# Side-chain preferences at an antibody interface with riboflavin kinase

The surface covered by the antibody Fv comprised a pocket of strand and helix residues and the loops surrounding it. It belonged to a metazoan riboflavin kinase.

Target sequence: MISVLPLLVSGKVVKGFGRGGKDLGCPTANLDDEVLENLPKSLICGVYYGLARVGNGEVYKTALSIGLNPHYGNERKTLEVHLIDFHVADFYGSEIRVLIVGFIREMTAFISLDHLKAAIANDIAVSKEELPAELVDKFKIEYFSE

Starting Fv: VH: QVQLQESGPGLVKPSETLSLTCTVSGGSISISSYFWGWIRQPPGKGLEWIGSIYYSGITLYNPSLKSRVTISVDTSKNQFSLKMNSMTAADTAVYYCARARLPGPISPYWVLDLTFDYWGQGTLVTVSS VL: QSALTQPPSVSGAPGQRVAISCTGSSANIGAGYDVHWYQQLPRTAPKLLIYGNDKRASGVPDRFSGSQSGTSASLVITGLQPEDEADYFCQSNDDDTAAYVFGTGTKVTVL

The two are predicted to dock like this:
Amino acid sequence: MISVLPLLVSGKVVKGFGRGGKDLGCPTANLDDEVLENLPKSLICGVYYGLARVGNGEVYKTALSIGLNPHYGNERKTLEVHLIDFHVADFYGSEIRVLIVGFIREMTAFISLDHLKAAIANDIAVSKEELPAELVDKFKIEYFSE
Amino acid sequence: QVQLQESGPGLVKPSETLSLTCTVSGGSISISSYFWGWIRQPPGKGLEWIGSIYYSGITLYNPSLKSRVTISVDTSKNQFSLKMNSMTAADTAVYYCARARLPGPISPYWVLDLTFDYWGQGTLVTVSS
Amino acid sequence: QSALTQPPSVSGAPGQRVAISCTGSSANIGAGYDVHWYQQLPRTAPKLLIYGNDKRASGVPDRFSGSQSGTSASLVITGLQPEDEADYFCQSNDDDTAAYVFGTGTKVTVL
């Protein structure tokens, strides 16, 4: 679908934006501004599946979002990475390597936390379905061998 | 200072479609910090949020009304619009357009908490034969 | 029926204190969503008064204050003035309706 994929990006994990009332209850990794400014324009806002590694750790499946940040007075993309089954408590400031593999859905906005959580659960299920072990092993060799 | 003005018919027949336009002046509708919303108030009653739109076309609807509501934006005219099908007497209300501040990014990982900081004067729409 | 319930009316003499409750549930205020308040003077559009539970909008006198606890919120007007006679509405997100919801409204009467 999107011709630039798979796309490998690397950067530092930074804290994301605050919440108006509720959040996911699980951490996401936001990538720094340098990564965001270098993203291809053809990479539309939405939810994607892929793989990520924090520092020299293990490779995890991800659901990740490319969104819009209106509070800076211009249209600037955001990149938020949810590492599936990741349980490390403190990763801010760490290097992260992200392979964006495929597109799941276009960006939507949510008013309800229950609906948001349901959508994320579906995104996680799609990421697991689209990334069977043999494909993950292939991508580990090609993009994560260092 | 931004100002919002509703325009459209004051009288609509039952089963017909309401069409309203909100004209924004003193500021641009294309500012990334804002959603643009429609809220209605039946005479002597409370407020009901209808829906809101971002200038890119991202749209939120009250699920109770979504099946018959369409909100659209025309950035070249600095306007946004409401169409509501199948009008009944229960839809008689003052219709307001309003600007909403966006508290953070538009993201599939965030719940939006909109506050409506500027309102139009409102326009009464009566549904009657 | 709104998910946010307010008393239909409250009254006070000039200089008095009045409080307006906004009663919600675990699906809205109790889920951690902020509460916002609007003042609607007679025959006018609503005006943002308080946002983020307790922050006054620009130009709002400090006799207006907001608070939130548990599943409820409160708007307090101290030193009640004749110009405070208006309808007041709370607003929050609601998980059950997946919408922004406004409270049932409270008319403040200055005696």
């Amino acid at each position: 679908m999107i011709s630039v994929l798979p796309l490998l990006v690397s950067g530092k994990v930074v804290k994301g934006f605050g919440r108006g009332g509720k959040d996911l209850g699980c951490p996401t990794a936001n990538l720094d501004d340098e990564v965001l400014e270098n993203l291809p324009k053809s990479l539309i806002c939405g939810v994607y599946y892929g793989l990520a590694r924090v520092g020299n750790g293990e490779v995890y499946k991800t659901a990740l979002s490319i969104g819009l940040n209106p509070h800076y007075g211009n249209e600037r993309k955001t990149l938020e990475v949810h590492l599936i089954d990741f349980h490390v408590a403190d990763f801010y400031g760490s290097e992260i390597r992200v392979l964006i593999v495929g597109f799941i859905r276009e960006m939507t906005a949510f008013i309800s936390l229950d609906h948001l959580k349901a959508a994320i659960a579906n995104d996680i299920a799609v990421s697991k379905e689209e990334l069977p072990a043999e494909l993950v092993d292939k991508f580990k060799i090609e993009y994560f061998s260092e | 200072q931004v100002q919002l003005q509703e325009s459209g018919p004051g009288l609509v027949k039952p089963s017909e479609t309401l069409s309203l336009t909100c004209t924004v002046s003193g500021g641009s509708i294309s500012i990334s910090s804002y959603f643009w919303g429609w809220i209605r108030q039946p005479p002597g009653k409370g407020l009901e949020w209808i829906g809101s739109i971002y200038y890119s076309g991202i749209t939120l609807y009250n699920p109770s009304l979504k099946s018959r509501v369409t909100i659209s934006v025309d950035t070249s005219k600095n306007q946004f619009s409401l169409k509501m099908n199948s009008m009944t007497a229960a839809d008689t209300a003052v219709y307001y357009c309003a600007r909403a501040r966006l508290p953070g990014p538009i993201s599939p990982y965030w719940v939006l908490d909109l506050t409506f900081d500027y309102w139009g004067q409102g326009t009464l729409v009566t549904v009657s034969s | 029926q709104s998910a946010l319930t307010q008393p239909p009316s409250v009254s006070g003499a000039p200089g008095q204190r009045v409080a307006i409750s906004c009663t919600g549930s675990s699906a809205n205020i109790g889920a951690g969503y902020d509460v916002h308040w609007y003042q609607q003077l007679p025959r006018t559009a609503p005006k943002l008064l308080i946002y983020g539970n307790d922050k006054r909008a620009s130009g709002v006198p400090d006799r207006f204050s907001g608070s939130q606890s548990g599943t409820s919120a409160s708007l307090v007007i101290t030193g009640l003035q004749p110009e405070d006679e208006a309808d007041y509405f709370c607003q929050s997100n609601d998980d059950d309706t997946a919408a922004y919801v406004f409270g049932t409204g409270t008319k403040v009467t200055v005696l």

The prefixes H: and L: mark the binder's heavy and light chains, each numbered sequentially; unprefixed residues belong to the target. Each step mutated the parent sequence, the best design so far, which was replaced only when a variant outranked it. All structures and binding effects came from computation rather than experiment.

## 1. H:I106W

H:Ile106, in CDR-H3, lay against Met107 and shared a backbone hydrogen bond with Leu68. Placed in the parent sequence, tryptophan shifted predicted binding unfavorably. The pose changed, and the indole reached Leu64, Ser65, Ile120 and Asp123. It probably competed for the pocket that H:Tyr109 had occupied.

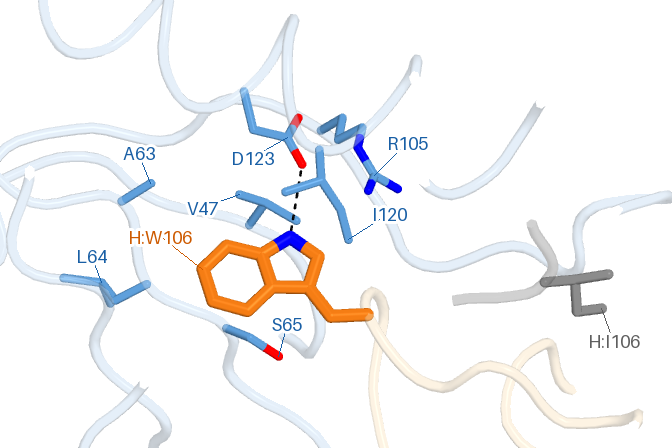
H:I106W near Leu64, Ile120 and Asp123, with the old binder overlaid on the new pose (old side chain gray, new orange, target blue). These views use one predicted model apiece and draw its polar contacts as dashes; the text follows the consensus of the predictions, so the two can differ.

## 2. H:Y54F + H:S107V

H:Tyr54, in CDR-H2, grazed Leu68 and Pro70, while H:Ser107, in CDR-H3, hydrogen-bonded to Glu80. The variant showed reduced binding in the model. Phenylalanine met Leu68 and valine met Thr78, but the Glu80 bond disappeared, as did those from H:Tyr109 to the Ala63 and Leu64 backbone. The new packing apparently did not repay these polar losses, although neither mutation was tested alone.

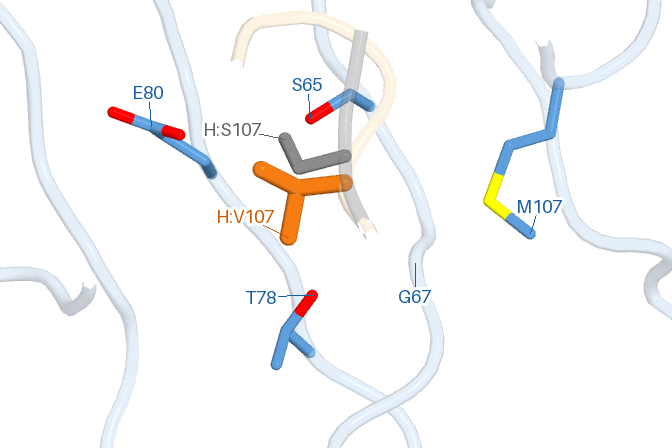
H:S107V beside Ser65, Thr78 and Glu80.

## 3. H:S33K + H:D113E

H:Ser33, in CDR-H1, scarcely reached Pro70, and H:Asp113, in CDR-H3, had no stable partner. After these mutations, the binder gained predicted affinity, and both were carried forward. Lysine remained peripheral, whereas glutamate formed a salt bridge with Lys22. Its extra methylene plausibly brought the charges within reach, outweighing the loss of the H:Ser107 bond to Glu80, but the two contributions were not separated.

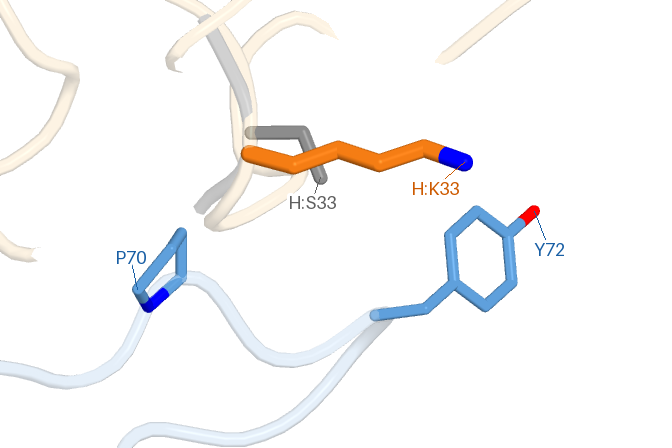
H:S33K beside Pro70 and Tyr72.

## 4. H:L102Y + H:E113D

In CDR-H3, H:Leu102 rested on Pro70 and H:Glu113 paired with Lys22. The computed consequence was greatly weakened binding. Tyrosine only brushed Pro70, and the shorter aspartate lost Lys22. Giving up a nonpolar contact and a salt bridge together may explain the size of the loss.

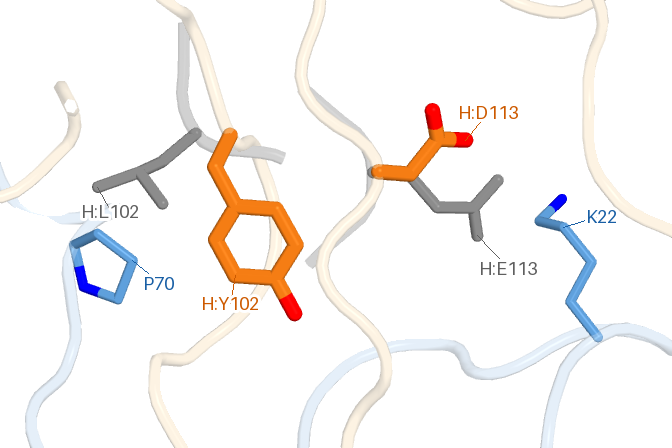
H:L102Y + H:E113D with Pro70 and Lys22.

## 5. H:Y109L

H:Tyr109, in CDR-H3, sat among Leu64, Ser65, Glu80 and Ile120 and hydrogen-bonded to the Ala63 and Leu64 backbone. Leucine shifted predicted binding sharply for the worse. It retained some packing but none of the hydrogen bonds, and the Lys22 salt bridge also disappeared. The pocket seemed to need a larger side chain with a polar group.

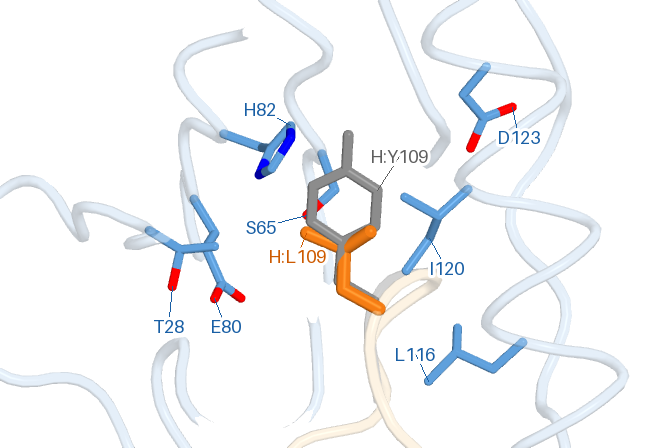
H:Y109L among Ser65, Glu80 and Ile120.

## 6. H:L112A

H:Leu112, in CDR-H3, contacted Ala109 and paired its backbone with that of Phe110. The alanine variant showed reduced predicted binding. The backbone bond survived, but the Ala109 contact was lost, along with the H:Ile106 bond to Leu68. Leucine's bulk may therefore have helped seat the wider loop.

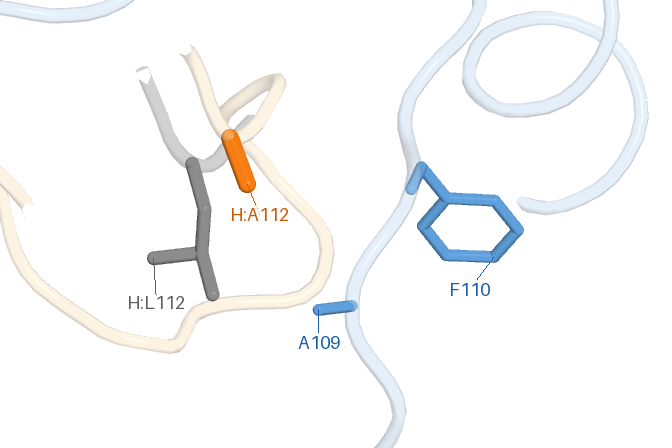
H:L112A beside Ala109 and Phe110.

## 7. H:L60F

H:Leu60, in CDR-H2, lay against Ala109 and Ile111. After mutation to phenylalanine, the binder lost predicted affinity relative to the parent sequence. The ring touched the same residues, so the contacts did not explain the loss.

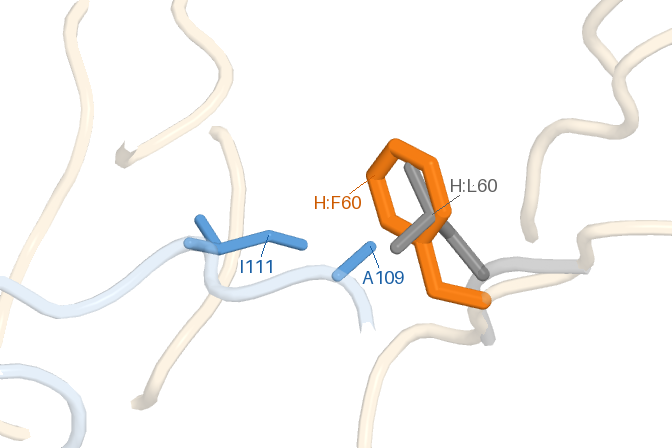
H:L60F beside Ala109 and Ile111.

## 8. H:K33Y + L:A98L

H:Lys33 skimmed Pro70, while L:Ala98, in CDR-L3, lightly touched Ile111, Ser112 and His115. The modelled consequence was much weaker binding. Tyrosine settled on Pro70 and leucine on His115, but H:Pro108 lost Gly46, and L:Tyr33 exchanged packing against Lys22 for Leu113. Added bulk at either edge may have disturbed the existing fit.

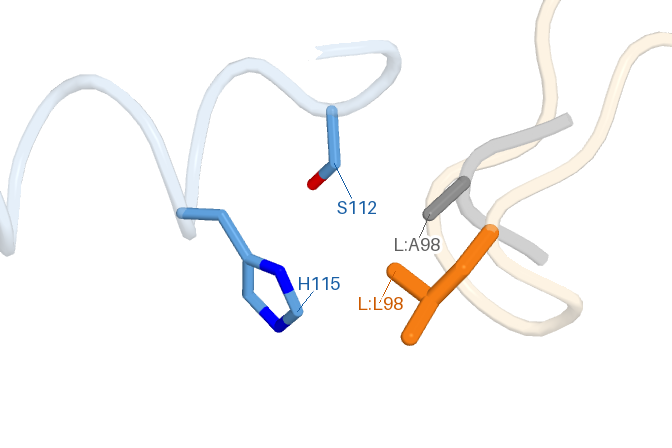
L:A98L beside Ser112 and His115.

## 9. H:Y109W

H:Tyr109 still occupied the pocket, bonded to the Ala63 and Leu64 backbone. Tryptophan shifted predicted binding favorably and entered the parent sequence. It kept tyrosine's packing partners, added Thr28, Val47, Ala63 and His82, and hydrogen-bonded to Asp123. The larger indole probably filled the pocket more completely, with its NH compensating for the lost hydroxyl.

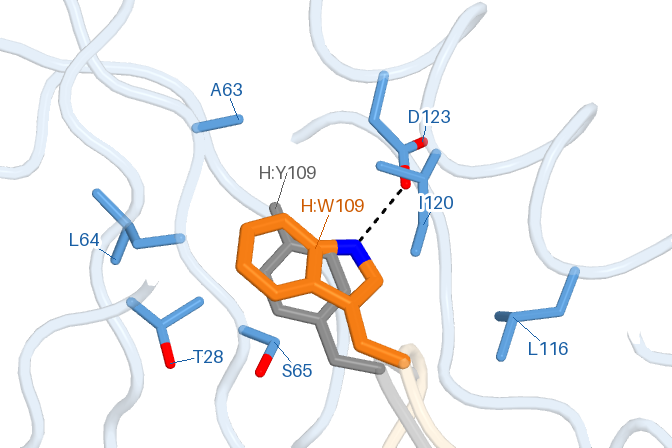
H:Y109W among Thr28, Ala63, Ile120 and Asp123.

## 10. H:S32V + H:Y55N

H:Ser32, in CDR-H1, contacted Pro70 and Glu75, and H:Tyr55, in CDR-H2, hydrogen-bonded to Glu75. The variant showed essentially unchanged predicted binding and was not retained. Valine kept serine's partners, while asparagine made no lasting contact. The Glu75 bond may have been worth little, as is common where water can substitute.

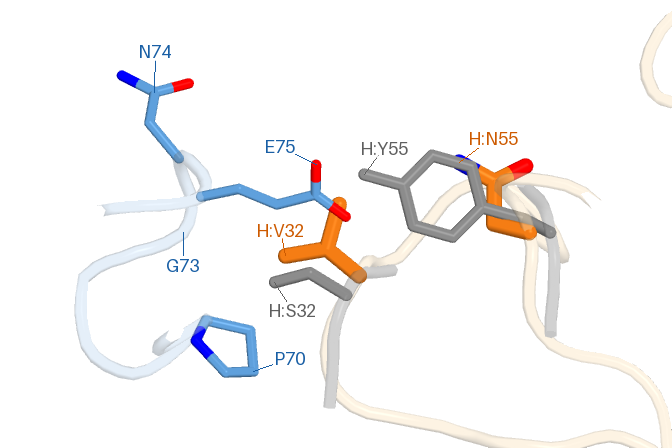
H:S32V + H:Y55N near Pro70 and Glu75.

## 11. H:K33R + H:S107Y

H:Lys33 lay at the fringe of Pro70, and H:Ser107 again hydrogen-bonded to Glu80 in the parent sequence. After these mutations, predicted affinity fell steeply. Arginine stayed marginal, while tyrosine traded the Glu80 bond for contact with Thr78. As in step 2, this suggested a preference for a small polar residue at H:107, though neither step isolated it.

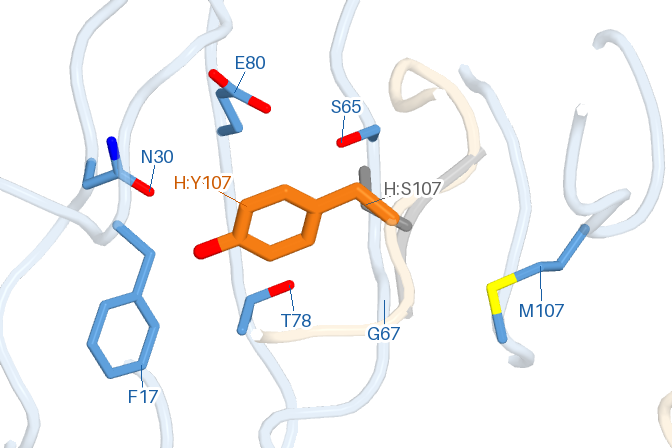
H:S107Y near Ser65, Thr78 and Glu80.

## 12. H:V111P

H:Val111, in CDR-H3, nestled against Ile111, Leu113 and Leu116. The predicted consequence of proline was weakened binding. Those contacts persisted and Ser112 joined them, but backbone hydrogen bonds from H:Ile106 to Leu68 and from H:Pro108 to Arg105 were lost. Proline's constrained backbone probably distorted the preceding stretch of loop.

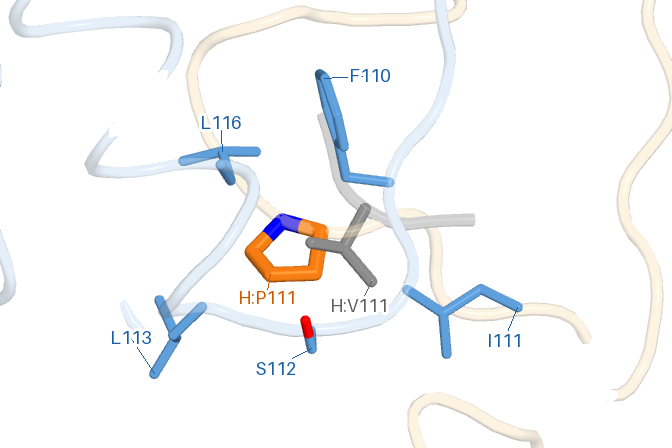
H:V111P beside Ile111, Leu113 and Leu116.

## 13. H:Y55V

H:Tyr55 offered a hydrogen bond to Glu75. Valine left predicted binding about where it was, and the parent sequence stood. The position lost steady contact with the target, while H:Leu102 regained Pro70. Together with step 10, this implied that the tyrosine was dispensable.

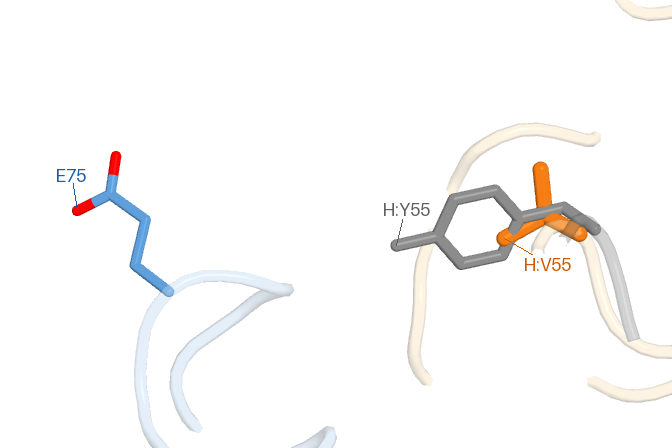
H:Y55V near Glu75.

## 14. H:E113D + L:Y33K

H:Glu113 formed the Lys22 salt bridge. L:Tyr33, in CDR-L1, touched Lys22 and Leu113 and hydrogen-bonded to the Ile111 and Leu113 backbone. The variant showed reduced computed binding. Aspartate lost the bridge, and lysine only grazed Ile111 and Leu113. Either loss could have been responsible, and a positive charge near Lys22 may have added repulsion.

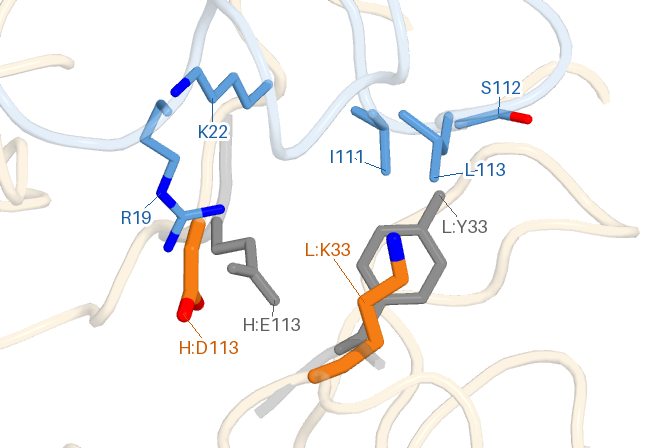
H:E113D + L:Y33K near Lys22, Ile111 and Leu113.

## 15. L:A99F

L:Ala99, in CDR-L3, made glancing contact with Ile111. After mutation to phenylalanine, the binder showed a large loss in predicted affinity. The ring gained no packing, while L:Asn93 lost its packing against Ile111 and L:Asp95 its hydrogen bond to Ser112. The bulk probably displaced these neighbors.

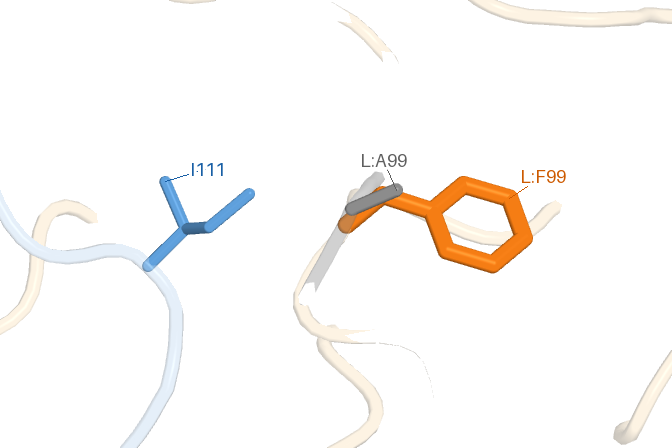
L:A99F beside Ile111.

## 16. H:P103L

H:Pro103, in CDR-H3, had no persistent target contact. The computed consequence of leucine was strengthened binding, and it was kept. Leucine only brushed Phe17 and His71, but H:Ser32 gained a hydrogen bond to the Pro70 backbone, H:Leu102 met Pro70, and L:Asp95 packed against Leu113. The benefit was probably indirect, with removal of proline letting the loop settle.

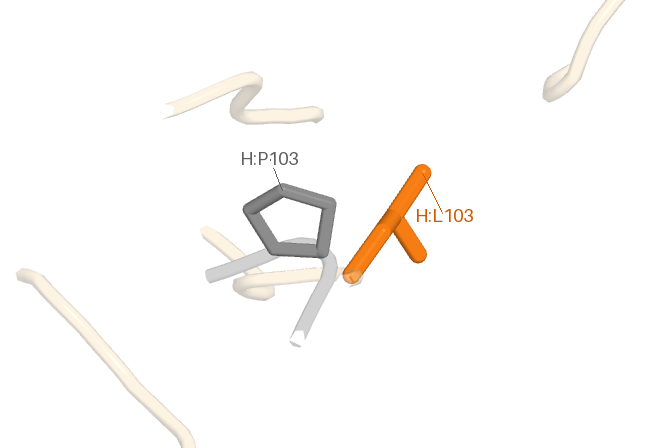
H:P103L, with no target residue close enough to be drawn.

## The resulting design and the target's preferences

The best design carried H:S33K + H:P103L + H:Y109W + H:D113E. It ranked far above the start in predicted binding, and its interface was modelled with confidence.

Final Fv: VH: QVQLQESGPGLVKPSETLSLTCTVSGGSISISKYFWGWIRQPPGKGLEWIGSIYYSGITLYNPSLKSRVTISVDTSKNQFSLKMNSMTAADTAVYYCARARLLGPISPWWVLELTFDYWGQGTLVTVSS VL: QSALTQPPSVSGAPGQRVAISCTGSSANIGAGYDVHWYQQLPRTAPKLLIYGNDKRASGVPDRFSGSQSGTSASLVITGLQPEDEADYFCQSNDDDTAAYVFGTGTKVTVL

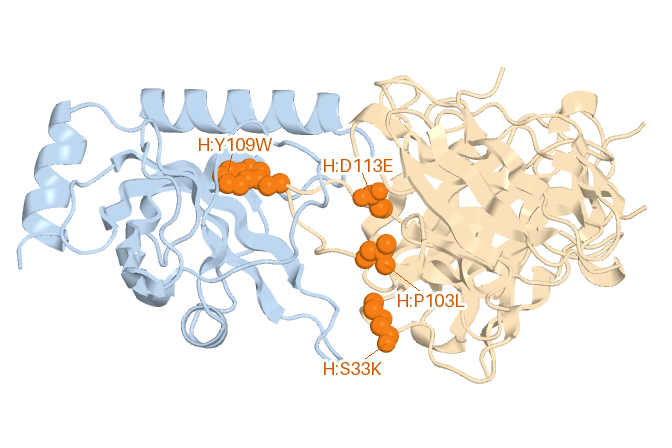
The final complex, with the target pale blue, the binder pale orange and the side chains that differ from the start as orange spheres.

The predictions favored an interface carried by CDR-H3, with a large aromatic hydrogen-bond donor in the pocket: at H:109, tryptophan surpassed tyrosine, and leucine fell far behind. Around it, they preferred leucine at H:103, valine at H:111 and leucine at H:112. Paired mutations suggested, less directly, a small polar residue at H:107, an acid long enough to reach Lys22 at H:113, leucine at H:102 and tyrosine at L:33. H:55 tolerated replacement.

The predictions disfavored tryptophan at H:106, proline at H:111, and phenylalanine beside Ile111 at H:60 or L:99. Added bulk was best placed in the pocket, or where it preserved the packing and hydrogen bonds along the target segment from Ala109 to Leu113.